# Reading a Minibinder Interface with a ParB-like Protein

The target is a ParB-like protein from Eubacteriales, possibly a single domain of it. Its binding site spans helices, strands and loops, mixing hydrophobic side chains with charged ones.

Target sequence: MNIETRRLADLKPAAYNPRKKLVPGDPEYEKIARSIEEFGYCDPIIINKDGTIIGGHQRTQVLLDMGAETADCVVVDLDPDKEKALNIALNKITGSWDEAKLAELIGNLNLDGYDLTKTGYSEPELKSILAQVTVTPDDFGQEFSLPNREQILTHRMYVTLHRQQIAFIRAALTQAEAEGLGETYGNTDRDGNALSKVVREWLEQNTSSSESDDL

Starting minibinder, 90 residues: SLDDPILIAGFFVALRERPEDLIKLLREYERTGDKKRFGEKMLEYIKRFAKEKGVVIELDEEPTDEDFEEFAEETAQVVKMVDRWMKAAQ

Every structure here is modelled, and every verdict on binding is a prediction from scoring that model, not a measurement. Swaps are always in the binder, and each mutant is built on and compared with the running best, initially the starting design.

## V to I at position 13, V to L at 78, M to Y at 86

Problem: Binder V13 touches target I93 and T94, V78 meets target M1 and V74, and M86 meets target C42. What does extra bulk do?

Solution: The mutant ranks lower. I13 trades target T94 for L90, and L78 adds target I3, but Y86 finds no stable partner. Its ring may fit poorly, though no swap is tested alone.

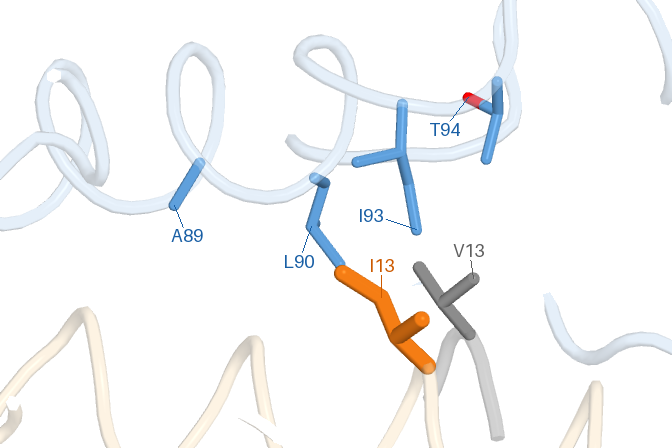
V to I at position 13 (old side chain gray, new orange), with target A89, L90, I93 and T94 in blue. In every panel, a dashed line is a polar contact in that particular model; a bond that most other predictions lack is treated as absent in the text.

## D to E at position 4, F to V at 12, E to F at 74

Problem: Binder D4 grazes target K118. F12, in the first helix, lies against target M1, P44, I46 and V74, while E74 hydrogen-bonds to target M1's backbone. How do these swaps fare?

Solution: Predicted binding is reduced. V12 reaches only target I46 and L90, and F74 rests on target M1 and V74 without the hydrogen bond. Valine may underfill this hydrophobic patch.

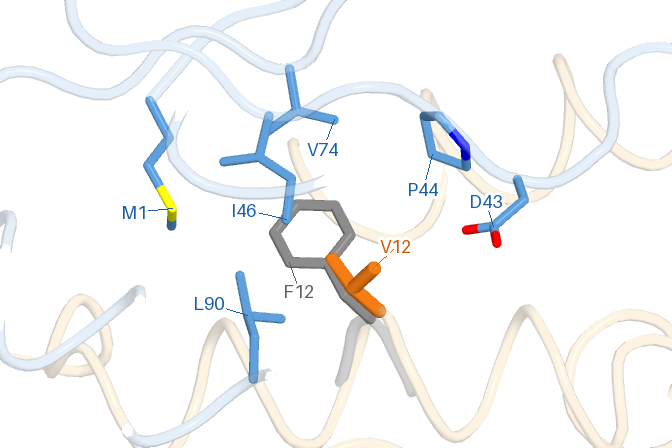
F to V at position 12, near target M1, P44, I46, V74 and L90.

## E to M at position 74

Problem: Does binder E74, in the fourth helix, need its hydrogen bond to target M1?

Solution: Predicted binding is essentially unchanged. M74 still leans on target M1, so the bond appears dispensable. The swap is not kept.

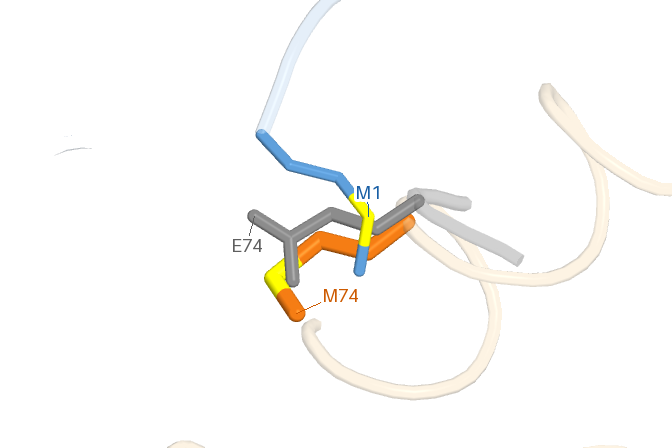
E to M at position 74, beside target M1.

## R to F at position 16, E to K at 74, W to Q at 85

Problem: Binder R16 forms a salt bridge with target D43, E74 bonds to target M1, and W85 covers target Y41, C42, P44 and D72. What follows from replacing them?

Solution: The swaps are expected to reduce affinity. F16 touches target D43 and P44 without pairing charges, K74 loses the hydrogen bond, and Q85 retains only target Y41. The missing bridge and thinner packing may both contribute.

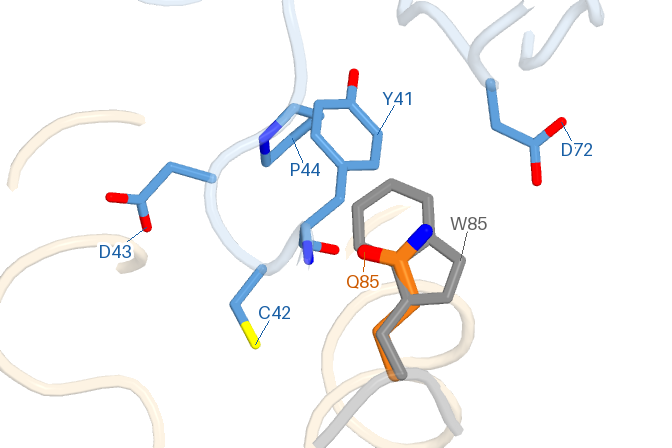
W to Q at position 85, near target Y41, C42, P44 and D72.

## F to V at position 12, F to M at 49, E to Y at 74

Problem: Binder F12 covers the patch around target I46, F49 skims target I93, and E74 meets target M1. Where does this combination rank?

Solution: It is inferior by the score. V12 again reaches only target I46 and L90, while M49 and Y74 keep their neighbours. Valine is again suspect, although both mutants carrying it also have an aromatic at 74.

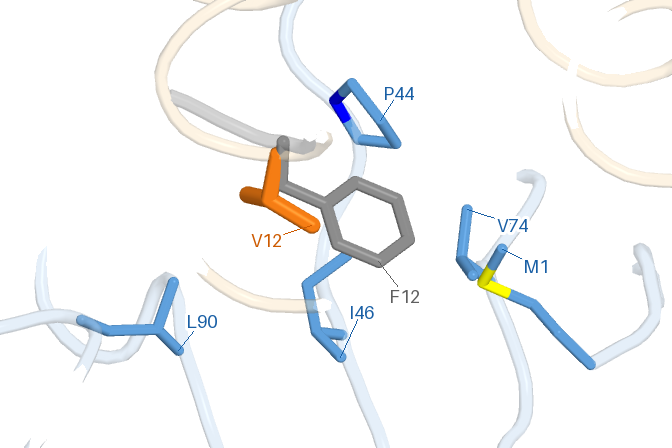
F to V at position 12, among target M1, P44, I46, V74 and L90.

## I to D at position 6, A to L at 9, F to I at 12

Problem: Binder I6 lies along target K118, T119 and G120, A9 against target A89 and L90, and F12 by target I46. How does the first helix take these swaps?

Solution: This mutant ranks far lower. It cannot be placed reliably on the target, so contacts offer no explanation. Leucine may be too large for alanine's space.

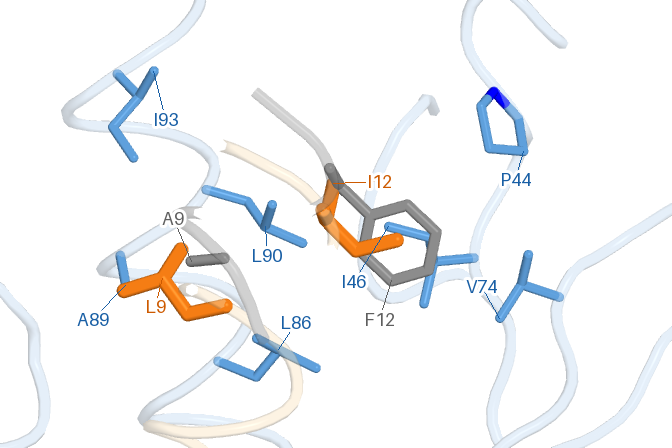
A to L at position 9 and F to I at 12, with target I46, V74, A89 and L90.

## E to A at position 58

Problem: Binder loop residue E58 only brushes target K118. Does its charge matter?

Solution: The ranking hardly moves. A58 makes no lasting contact, suggesting that the glutamate contributes little. The starting design remains the running best.

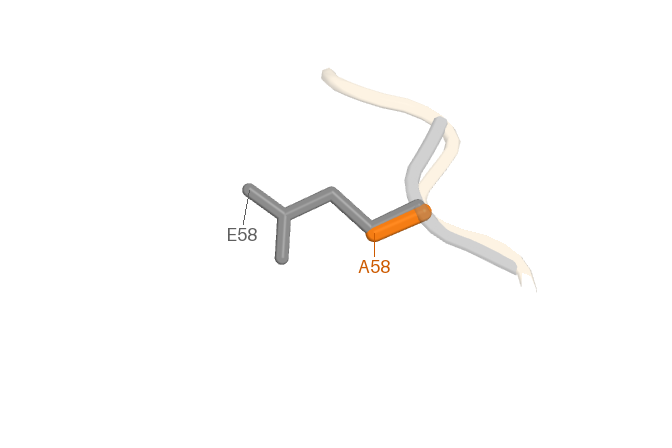
E to A at position 58, with no target residue near enough to draw.

## D to L at position 4, A to E at 9, V to L at 78

Problem: Binder D4 grazes target K118, A9 faces target A89 and L90, and V78 meets target M1 and V74. What should we expect?

Solution: A much weaker binder is predicted, with no dependable bound arrangement. Glutamate at 9 plausibly forces bulk and charge against a hydrophobic helix. Both mutants enlarging A9 fare badly, though neither isolates it.

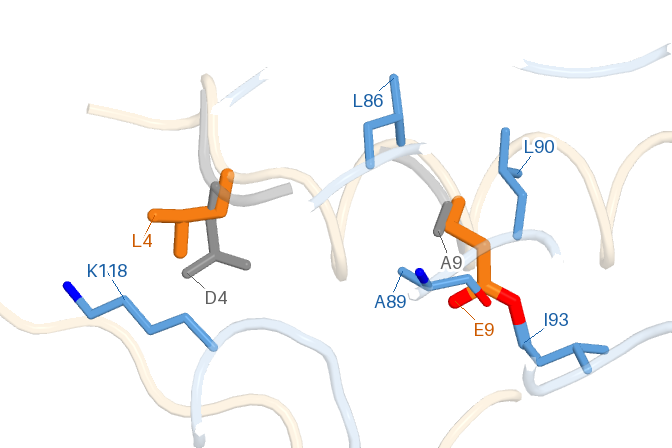
A to E at position 9 and D to L at 4, with target A89, L90 and K118.

## T to V at position 75

Problem: Binder T75 has no consistent target partner. What does replacing its hydroxyl with a methyl do?

Solution: The mutant ranks about level and is not kept. V75 also lacks a partner, which probably explains the indifference.

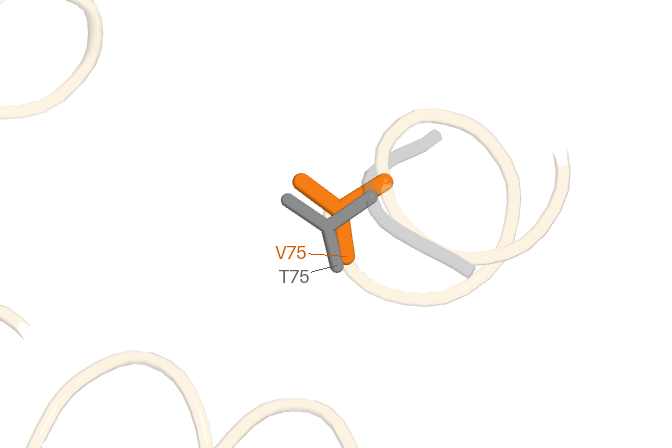
T to V at position 75, with no target residue within drawing range.

## P to F at position 5, K to M at 53, M to L at 86

Problem: Binder P5 sits on target K82, A85 and L86, K53 on target I93, and M86 on target C42. How do these hydrophobic replacements compare?

Solution: Predicted binding is reduced. All those contacts persist and F5 adds target L78, so the contacts do not explain the drop.

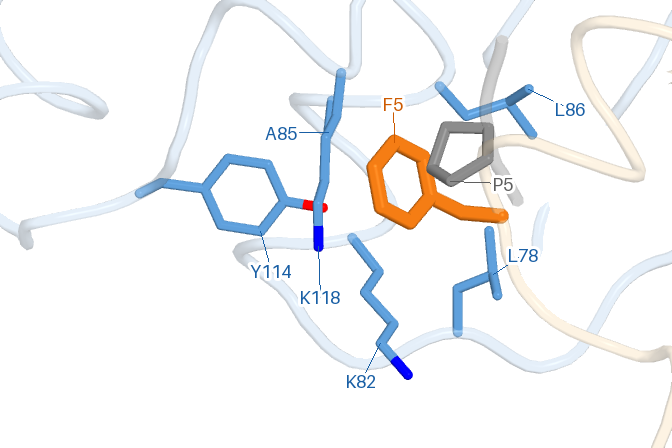
P to F at position 5, near target L78, K82, A85 and L86.

## W to H at position 85

Problem: Binder W85 spreads over target Y41, C42, P44 and D72. What happens with a smaller, more polar ring?

Solution: The swap is expected to enhance affinity, and this mutant becomes the running best. H85 keeps target Y41 and hydrogen-bonds to target D72, while binder L15 gains target P44. A ring that also satisfies the carboxylate seems to suit this spot; the earlier glutamine makes no such bond.

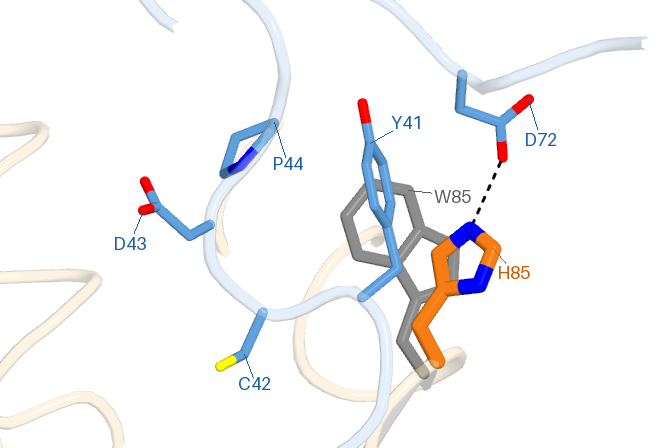
W to H at position 85, near target Y41, C42, P44 and D72.

## M to Q at position 81

Problem: Binder M81 nestles among target I3, Y41, P44 and D72. How does a polar side chain of similar length compare?

Solution: It is far inferior by the score. Q81 keeps target I3 and hydrogen-bonds to target D72, but loses target Y41 and P44. The bond apparently cannot repay the lost hydrophobic packing.

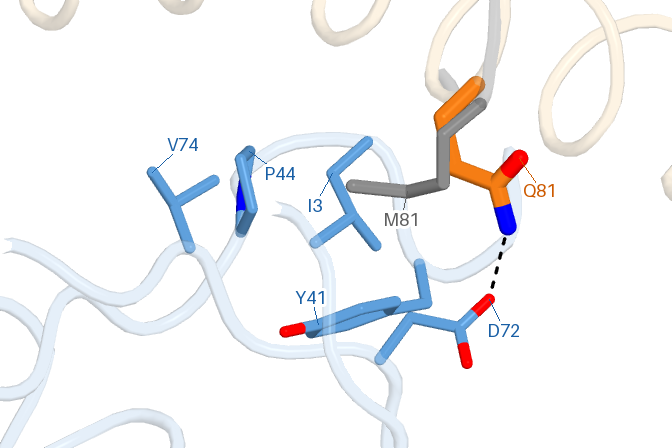
M to Q at position 81, among target I3, Y41, P44 and D72.

## I to N at position 6, E to S at 74, Q to L at 77

Problem: Binder I6 lies along target K118 to G120, while E74 and Q77 hydrogen-bond to target M1's backbone. What does redistributing polarity do?

Solution: Predicted binding stays about the same, and the running best stands. N6 bonds to the backbone of target T117 and G120, S74 preserves its bond, and L77 only packs against target N2 and I3. Gains and losses may cancel.

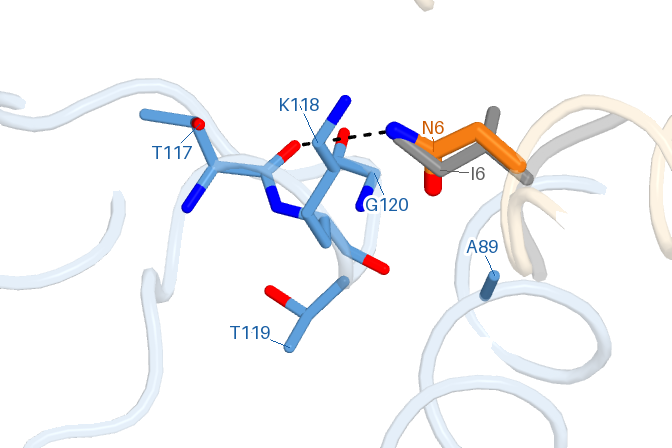
I to N at position 6, beside target T117, K118, T119 and G120.

## I to Q at position 8, L to F at 15, E to K at 58

Problem: Binder I8 touches target L86, L15 touches target P44, and E58 has no regular partner. Which way does the ranking go?

Solution: The mutant ranks lower. F15 keeps target P44 and K58 stays unengaged, but Q8 merely skims the target, and binder D3 loses its salt bridge to target K82. A loosened first helix is a plausible cause.

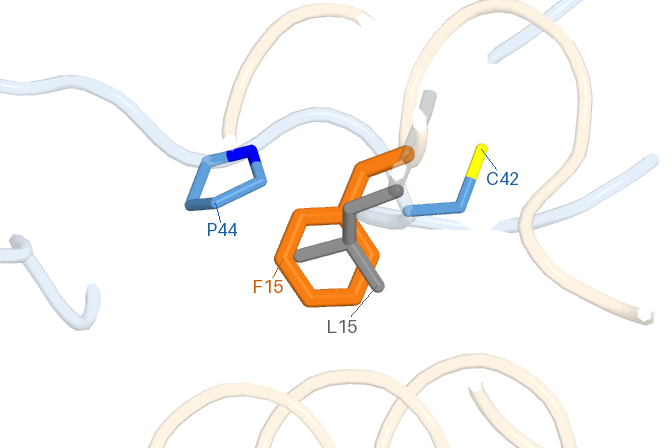
L to F at position 15, near target C42 and P44.

## F to Y at position 49

Problem: Binder F49, in the third helix, now makes no persistent target contact. Does adding a hydroxyl matter?

Solution: The two designs are comparable by the score, probably because Y49 finds no partner either. F49 stays.

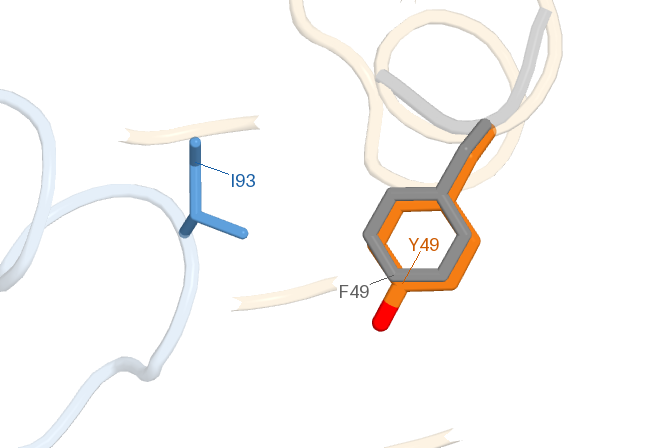
F to Y at position 49, with target I93.

## V to I at position 78

Problem: Binder V78 contacts target M1, I3 and V74. What is one more carbon worth?

Solution: Expected affinity is little changed, so V78 stays. I78 meets the same residues, suggesting that valine already suffices.

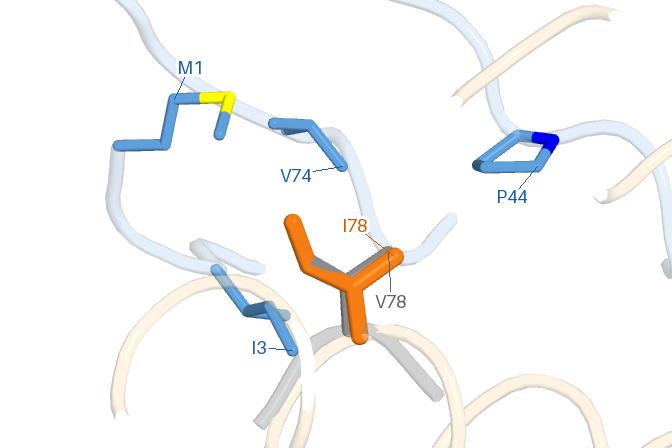
V to I at position 78, among target M1, I3, P44 and V74.

## L to I at position 2, I to L at 6, F to L at 12

Problem: Binder L2 has no settled contact, I6 lines target K118 to G120, and F12 covers target M1, P44, I46 and V74. What does reshaping these hydrophobic residues do?

Solution: The mutant ranks higher and becomes the running best. I2 grazes target M1, L6 keeps only target G120, and L12 meets target I46, V74 and L90. Binder I8 and F11 gain target V76 and M1, respectively. Unlike valine, leucine at 12 retains target V74, which may help, but no single swap can take the credit.

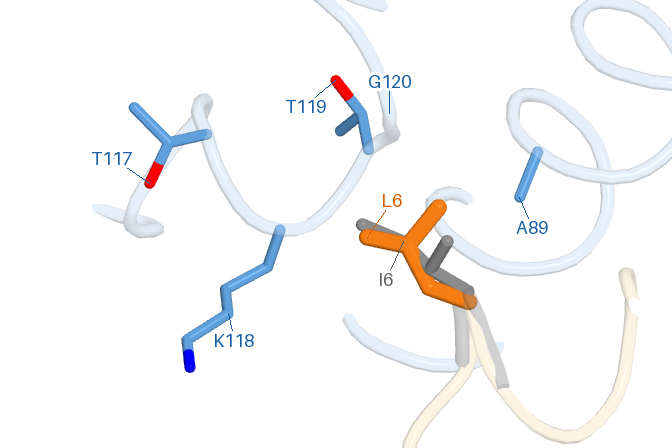
I to L at position 6, near target A89, K118, T119 and G120.

## What this target wants from a binder

The overall best carries I2, L6, L12 and H85, and is expected to be a much stronger binder than the start.

Final sequence: SIDDPLLIAGFLVALRERPEDLIKLLREYERTGDKKRFGEKMLEYIKRFAKEKGVVIELDEEPTDEDFEEFAEETAQVVKMVDRHMKAAQ

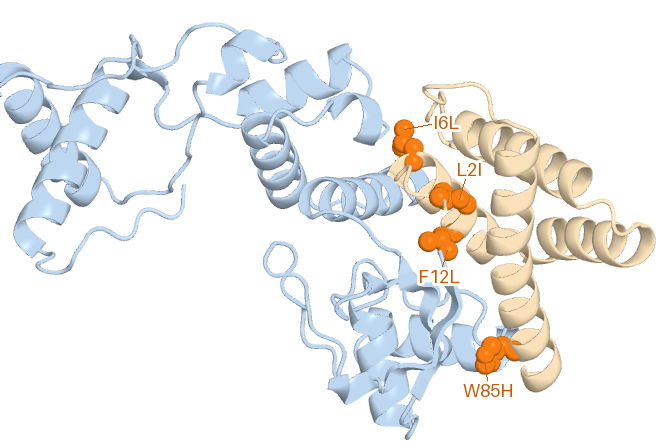
The final complex, with the target pale blue, the binder pale orange and side chains that differ from the start as orange spheres.

The predictions favor a hydrophobic face on the binder's first and fourth helices. The clearest preferences are methionine at 81, against target I3, Y41 and P44, and histidine at 85, hydrogen-bonded to target D72. Combined swaps suggest, less firmly, a small residue at 9, leucine at 12, a hydrophobic residue at 8, and arginine at 16 to pair with target D43. Valine or isoleucine serves at 78, while 49, 58, 74 and 75 tolerate the single swaps tried.

The models argue against polar glutamine at 81, and probably against bulk or charge at 9 and valine at 12. They appear to reward fit over side-chain size, and hydrogen bonds only where essential packing survives.